Tuning a nanobody against a flavodoxin-like protein

The target is a flavodoxin-like domain-containing protein from Lactobacillales: MADEGSLIIYFSLTGNTKSAAEKLQKKTGAAIYQLQPEKPYPTDYNGIVAAGEKEKDNQIHPKLGGNLPDFNQYSKIYVGYPTWWSQPPMIIHSLFEQGNFTGKEVVAFSTSASTPLADTVDVIQKLAKENGATFVVE

The starting nanobody, numbered sequentially along its chain: QVQLVETGGGLVQAGGSLRLSCATSGFTIRLVGMGWYRQAPGKERELVASISKYGSTNYADSVKGRFTISRDNAKNTISLEMNSLKPDDTAVYYCNIRGGPQDELNNWGQGTQVTVSS

This is the structural model for those sequences.
């Protein structure tokens, strides 16, 4: 039953992506999981910039907090993220390293005041393909 | 608290000039890239000019050679010098972050109106 069910996995730091994920859940009925880093990001904007840039520039994929849900029952995975430097935050790379995306459809959604999802697609499409998934635009 | 305040708009005749300013507080612009955007009635907001944290600039084709973006890290401001203005430049102009965690800066400012007549 590889085609049954959808899962929303998202990272949200200040709530915009969480709101988008909750709207998608209401629309689709999908299961939902909030991705969190083991070590929290700073709460001030300059701190967020410093931490996020260090991860990006050094390809640091932060450790995930908690346990990912079992992917076996889901054929479609919605991956949601805020836009940082016109791409997914490095914690999304950590998700693809730990989750079993083999054979899954991946659909991305993102939030930003100024940057469209399309600007992030090259990165998220590559992550999906490298991990055995099919990237789908919806 | 993060704030972006745009000033310097107004009414000018075609061919005229204006200089816009964006005062920022609650974060340090030296750490990020910045951009100027505009939105005409009934149209989507569009990027007009951007400047990286290192000073590298980029411009929309419609404004190249006429507009100049600059940054003053000491004053925590960016500016847009607009020359040879055309009626098609009429819009509300906004500043915002380009190179950084853009989603985590949750607000646009009020913008500043630029109106270019005849």
């Amino acid at each position: 039953m590889a085609d049954e069910g959808s899962l929303i996995i998202y990272f949200s730091l200040t709530g915009n992506t969480k709101s988008a994920a909750e709207k998608l859940q209401k629309k689709t009925g999908a299961a939902i999981y909030q991705l969190q880093p083991e070590k929290p990001y700073p709460t001030d904007y300059n701190g967020i910039v410093a931490a996020g840039e260090k991860e990006k520039d050094n390809q640091i994929h932060p450790k995930l907090g908690g346990n990912l849900p079992d992917f076996n029952q889901y054929s479609k995975i919605y991956v949601g993220y805020p836009t940082w430097w016109s791409q997914p935050p490095m914690i999304i790379h950590s998700l693809f390293e730990q989750g079993n995306f083999t054979g899954k459809e991946v659909v991305a959604f993102s939030t930003s005041a100024s940057t469209p999802l399309a600007d992030t697609v090259d990165v998220i499409q590559k992550l999906a393909k490298e991990n055995g998934a099919t990237f789908v635009v919806e | 608290q993060v704030q972006l305040v745009e000033t310097g708009g107004g009414l000018v005749q075609a061919g005229g000039s204006l200089r816009l300013s964006c005062a920022t507080s609650g974060f340090t612009i030296r750490l990020v890239g910045m951009g100027w955007y505009r939105q005409a009635p009934g149209k989507e907001r569009e990027l007009v000019a951007s400047i990286s944290k290192y000073g590298s600039t980029n411009y929309a084709d419609s404004v190249k050679g006429r507009f100049t973006i600059s940054r003053d890290n000491a004053k925590n401001t960016i500016s847009l010098e607009m020359n040879s203005l055309k009626p098609d430049d009429t819009a509300v102009y906004y500043c915002n972050i380009r190179g950084g965690p853009q989603d985590e800066l949750n607000n646009w400012g009020q913008g500043t109106q630029v109106t270019v007549s005849s």

All structures and outcomes here are computational predictions about the interface, not measurements.

Problem: The first trial is L31Y, in the binder's CDR1 loop, where leucine rests against target Asn46. Does the variant show enhanced predicted affinity over the starting design?

Solution: No, it is diminished. Tyr31 only grazes target Val49 and Glu53, and binder Thr28 loses its side-chain hydrogen bond to Asn46. The ring may be too bulky for leucine's spot.

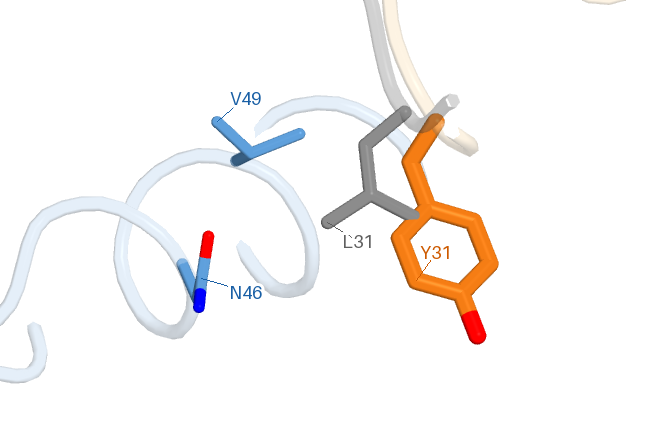
L31Y, with the old side chain gray, the new one orange, and target Asn46 and Val49 blue. The close-ups each come from a single predicted structure, whose polar contacts are dashed; the text follows the consensus of the predictions, so the two can differ.

Problem: Gly100, in the binder's CDR3 loop, shares a backbone hydrogen bond with target Trp85. Does G100L improve modelled binding?

Solution: No, predicted binding is far worse, and no reliable pose emerges. The loop probably needs glycine's small size or flexibility here.

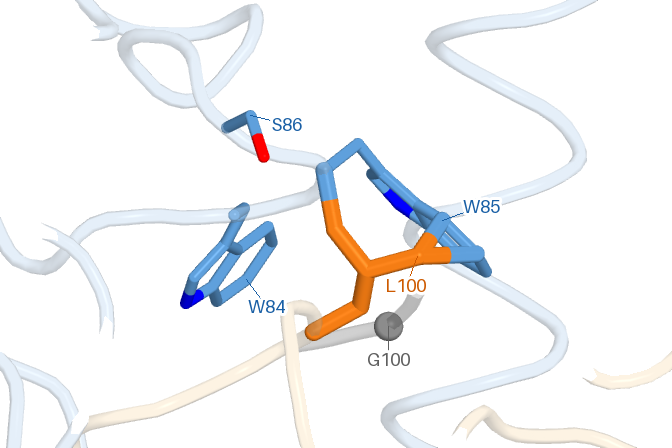
G100L beside target Trp84, Trp85 and Ser86.

Problem: Binder Asn106, also in CDR3, hydrogen-bonds to target Asn16. Does N106F leave predicted binding better or worse?

Solution: Worse. Phe106 finds no lasting partner, binder Asp103 lets go of Asn16, and binder Pro101 loses its packing against target Tyr45. A polar side chain here seems to help seat the loop.

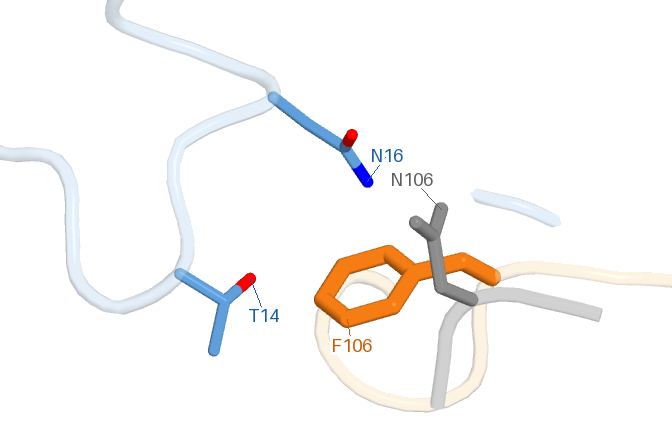
N106F near target Thr14 and Asn16.

Problem: This trial combines K53Y, P101V and D103S. Lys53, in CDR2, forms a salt bridge with target Glu53. Pro101 nestles among target Tyr45, Ile48, Val49, Trp84 and Trp85, while Asp103 hydrogen-bonds to target Asn16, Thr83, Thr111 and Ser112. How is the computed favorability of binding affected?

Solution: It goes down sharply, and the binder cannot be placed with confidence. Losing the salt bridge or proline's rigidity could matter, but no single mutation can be blamed.

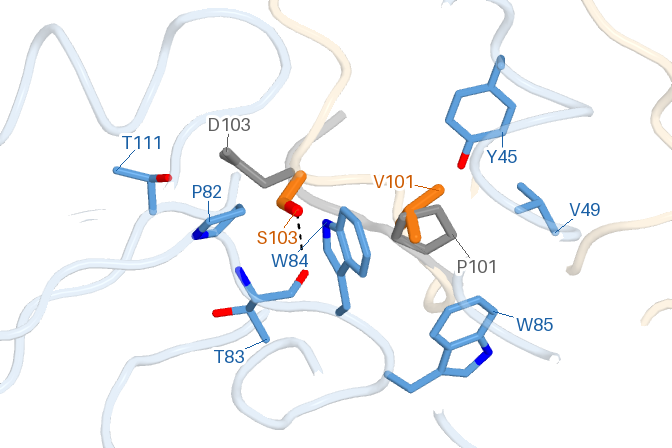
D103S and P101V among target Tyr45, Thr83, Trp84, Trp85 and Thr111.

Problem: D103G removes the binder side chain that fits against target Asn16, Pro82, Thr111 and Ser112. If we ordered this variant, should we expect better or worse binding?

Solution: Better; predicted binding improves, and D103G is carried forward. Gly103 keeps the backbone hydrogen bonds to target Asn16 and Thr83. Binder Val2, Asn96 and Glu104 gain contact with target Tyr45, Ser114 and Pro82, respectively. Burying aspartate's charge may have cost more than its hydrogen bonds repaid.

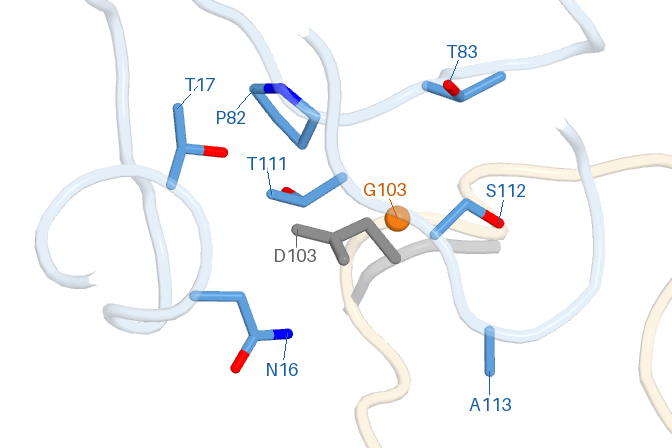
D103G with target Asn16, Pro82, Thr83, Thr111 and Ser112.

Problem: I97L, R98I and G99Y arrive together in CDR3. Ile97 touches target Tyr45 and bonds through its backbone to Ser114, while Arg98 and Gly99 merely brush target Ser86 and Trp85, respectively. Do the mutations reduce predicted affinity?

Solution: No, it seems to increase, and all three are kept. Tyr99 lies against Trp85 and Ser86, Leu97 keeps the backbone bond but leaves Tyr45, and Ile98 makes only faint contact. The new aromatic packing plausibly helps, though this trial does not isolate it.

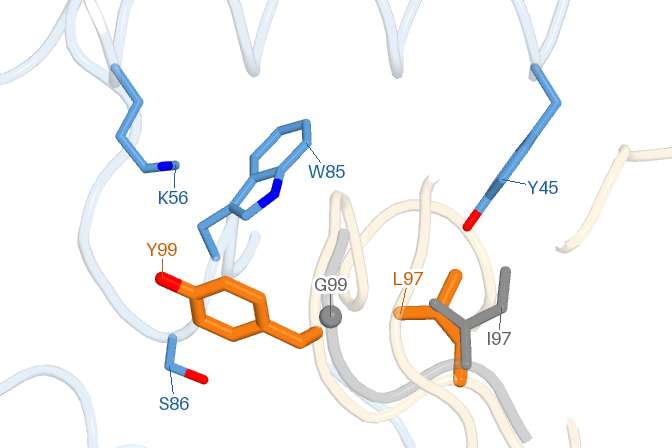
I97L and G99Y with target Tyr45, Lys56, Trp85 and Ser86.

Problem: Y99F takes the hydroxyl off the binder ring lying against target Trp85 and Ser86. Is predicted affinity enhanced over the best design so far?

Solution: No, it is diminished. Phe99 only skims those residues, and binder Gln102 loses its hydrogen bond to the Ser86 backbone. The hydroxyl may help position the ring, although it has no evident bonding partner.

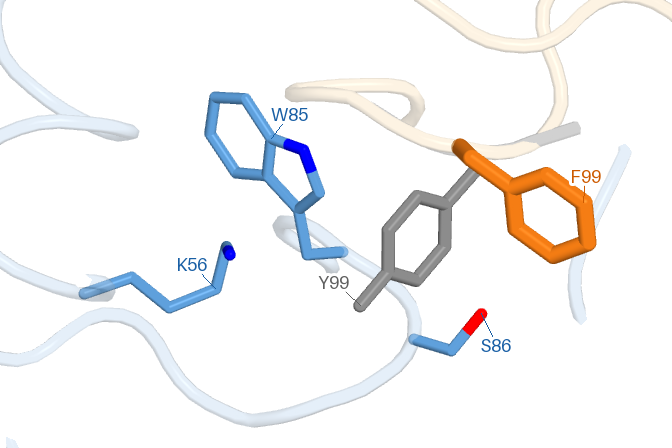
Y99F near target Lys56, Trp85 and Ser86.

Problem: Binder Thr28, in CDR1, now hydrogen-bonds to target Asn46 through its backbone alone. Does T28K improve modelled binding?

Solution: No, it stays about the same, so threonine remains. Lys28 makes the same backbone bond, which probably explains the tolerance.

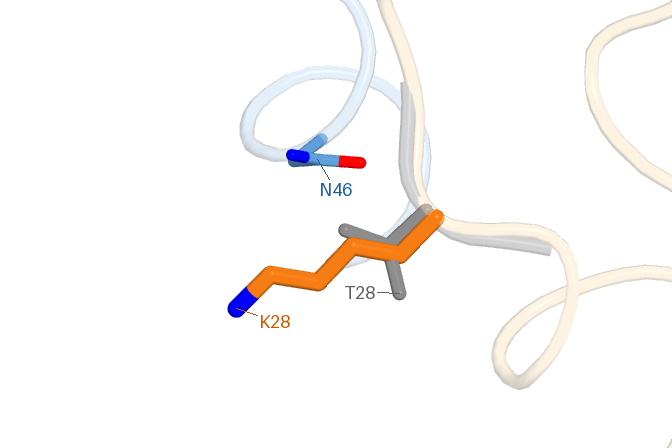
T28K beside target Asn46.

Problem: Binder Phe27 and Leu105 both lean on target Tyr45, and binder Tyr99 on target Trp85 and Ser86. Do F27E, Y99D and L105F leave predicted binding better or worse?

Solution: Much worse. Phe105 still meets Tyr45 and Asp99 still meets Trp85, but Glu27 has no stable contact, and binder Thr28 loses its bond to target Asn46. Carboxylates likely suit these aromatic surfaces poorly, though the mutations' effects cannot be separated.

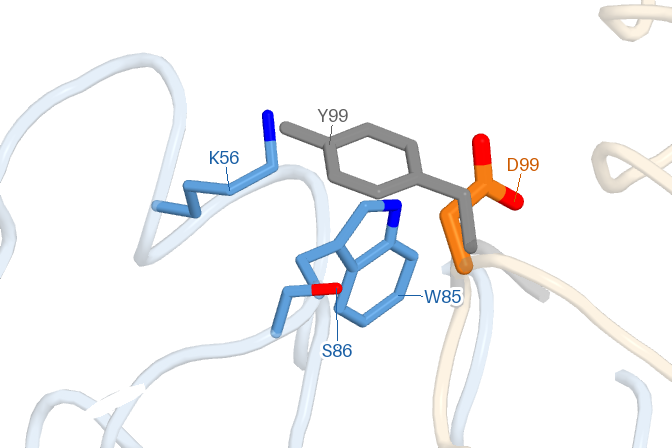
Y99D near target Lys56, Trp85 and Ser86.

Problem: G26N, F27W and L31D all alter CDR1. Gly26 grazes target Tyr45, Phe27 presses against it, and Leu31 currently touches target Val49. What happens to the computed favorability of binding?

Solution: It is essentially unaffected, and none is kept. Trp27 holds on to Tyr45, while Asn26 and Asp31 make only glancing contacts. Retaining an aromatic ring at position 27 may be enough.

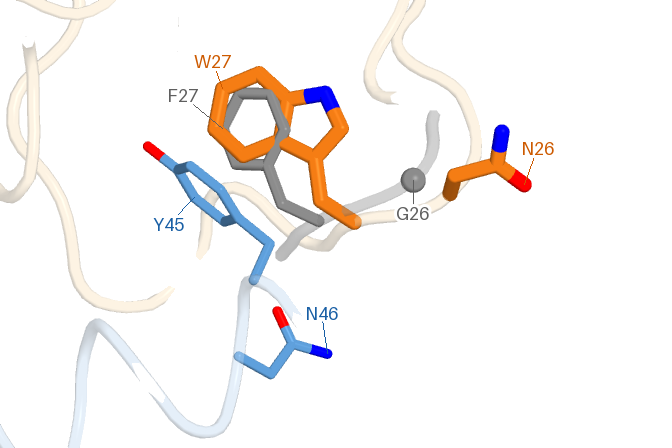
F27W and G26N with target Tyr45 and Asn46.

Problem: Binder Glu104, in CDR3, hydrogen-bonds to target Thr14 and Trp84 and sits against Leu13, Tyr45, Pro82 and Trp84. Would an order for E104S be expected to bring better or worse binding?

Solution: Worse; predicted binding drops steeply. Ser104 still bonds to Trp84 and, through its backbone, to Thr14, but the packing is gone, and binder Gln102 loses its bonds to target Ser86. Serine is probably too short to fill the space.

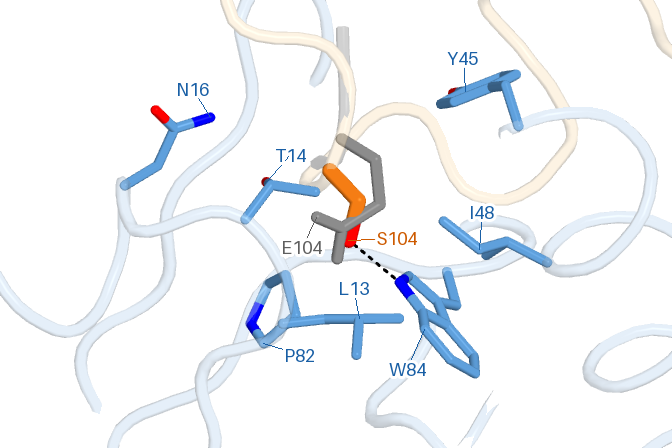
E104S among target Leu13, Thr14, Tyr45, Pro82 and Trp84.

Problem: Binder Gly26 brushes target Tyr45, while binder Tyr99 and Gly100 engage target Trp85 by packing and a backbone bond, respectively. Do G26F, Y99M and G100L reduce predicted affinity?

Solution: Yes, it seems to fall greatly, leaving no trustworthy pose. G100L did the same alone and could account for this, though the others may contribute.

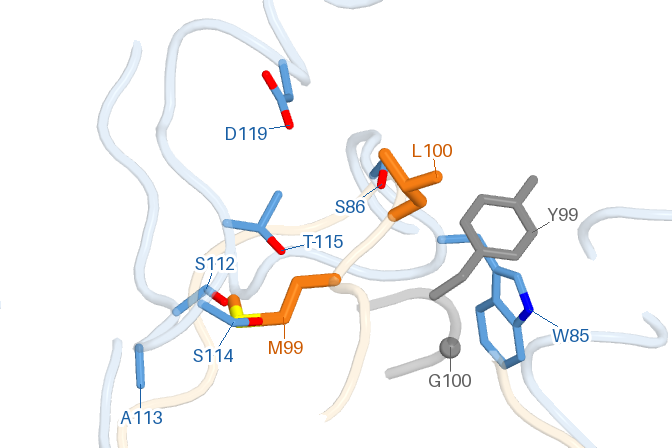
G100L and Y99M laid onto the earlier design's pose, near target Trp85, Ser86 and Thr115.

Problem: G26A adds a methyl group to the CDR1 glycine that hardly reaches target Tyr45. Does the variant show enhanced predicted affinity?

Solution: Yes, it is enhanced, and G26A is carried forward. Ala26 still hardly reaches Tyr45, while binder Leu31 shifts from target Val49 to Asn46. The contacts do not explain the gain; alanine might steady the loop.

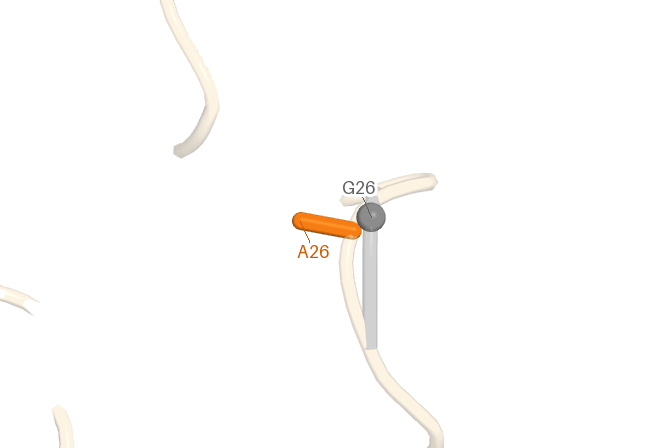
G26A, with no target residue close enough to be drawn.

Problem: Binder Gln102, in CDR3, hydrogen-bonds to target Thr83, Trp85, Ser86 and Thr115. Does Q102E make modelled binding better?

Solution: No, it stays about level, and glutamine remains. Glu102 loses the Thr115 bond but keeps the others and rests against Trp85 and Thr115. Similar shape seems to matter more than charge here.

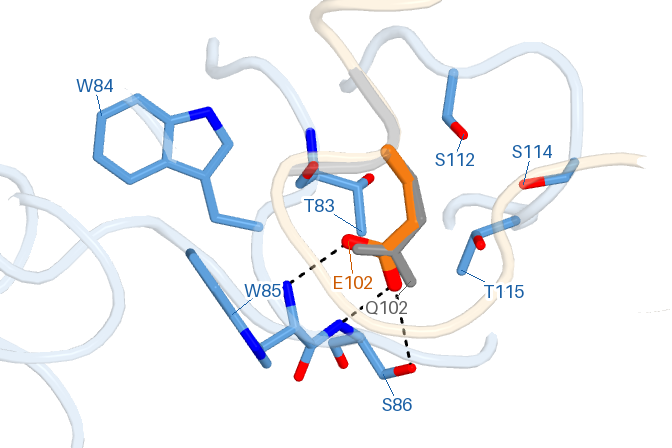
Q102E with target Thr83, Trp85, Ser86 and Thr115.

Problem: E104W replaces the binder glutamate that engages target Leu13, Thr14, Pro82 and Trp84. Is predicted binding better or worse than for the best design so far?

Solution: Neither; it looks about equal, so glutamate stays. Trp104 instead lies against target Tyr45, Ile48 and Val49, with a backbone bond to Asn16. Binder Gln1 and Ala26 gain contacts with Tyr45, while Phe27, Leu97 and Pro101 lose some. The gains and losses may cancel.

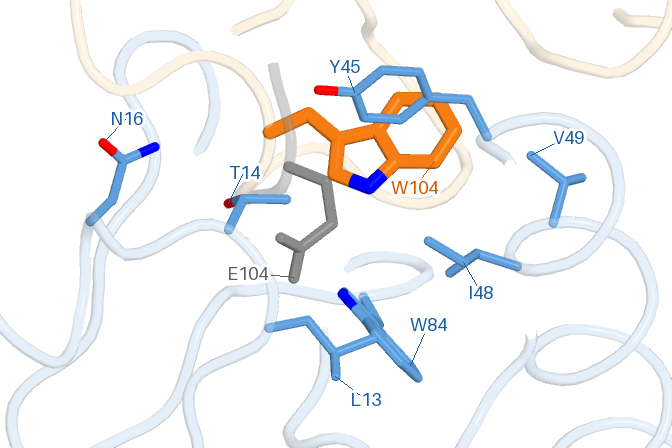
E104W among target Thr14, Asn16, Tyr45, Ile48, Val49 and Trp84.

The best design overall carries G26A, I97L, R98I, G99Y and D103G, and is predicted to bind far better than the start: QVQLVETGGGLVQAGGSLRLSCATSAFTIRLVGMGWYRQAPGKERELVASISKYGSTNYADSVKGRFTISRDNAKNTISLEMNSLKPDDTAVYYCNLIYGPQGELNNWGQGTQVTVSS

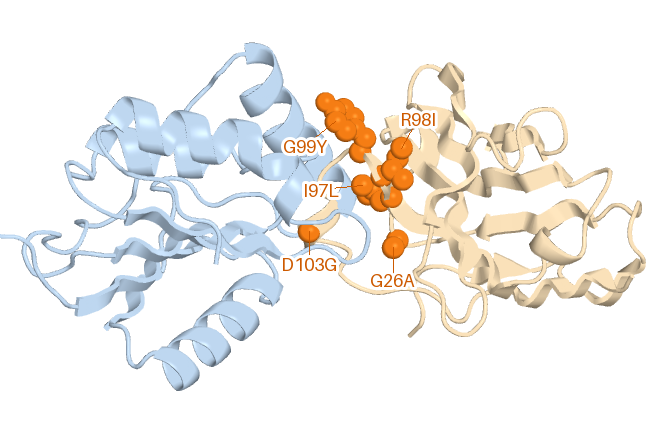
The final complex, with the target pale blue, the binder pale orange and the mutated side chains as orange spheres.

The predictions favor an interface carried by the binder's CDR3. They prefer tyrosine at 99 against target Trp85 and Ser86, and glycines at 100 and 103 bonding through their backbones. Binder Pro101, never changed alone, fills the hydrophobic patch around target Tyr45 and Trp84. Position 102 accepts glutamine or glutamate for hydrogen bonding, 104 wants a side chain large enough to pack, and 106 favors polar asparagine near target Asn16. In CDR1, they favor alanine at 26 and apparently an aromatic at 27 against target Tyr45, while 28 is more forgiving.

The predictions argue against leucine at binder position 100, serine at 104, tyrosine at 31 and phenylalanine at 99 or 106. Less certainly, they also discourage acidic residues at 27 and 99, which face the target's aromatic rings.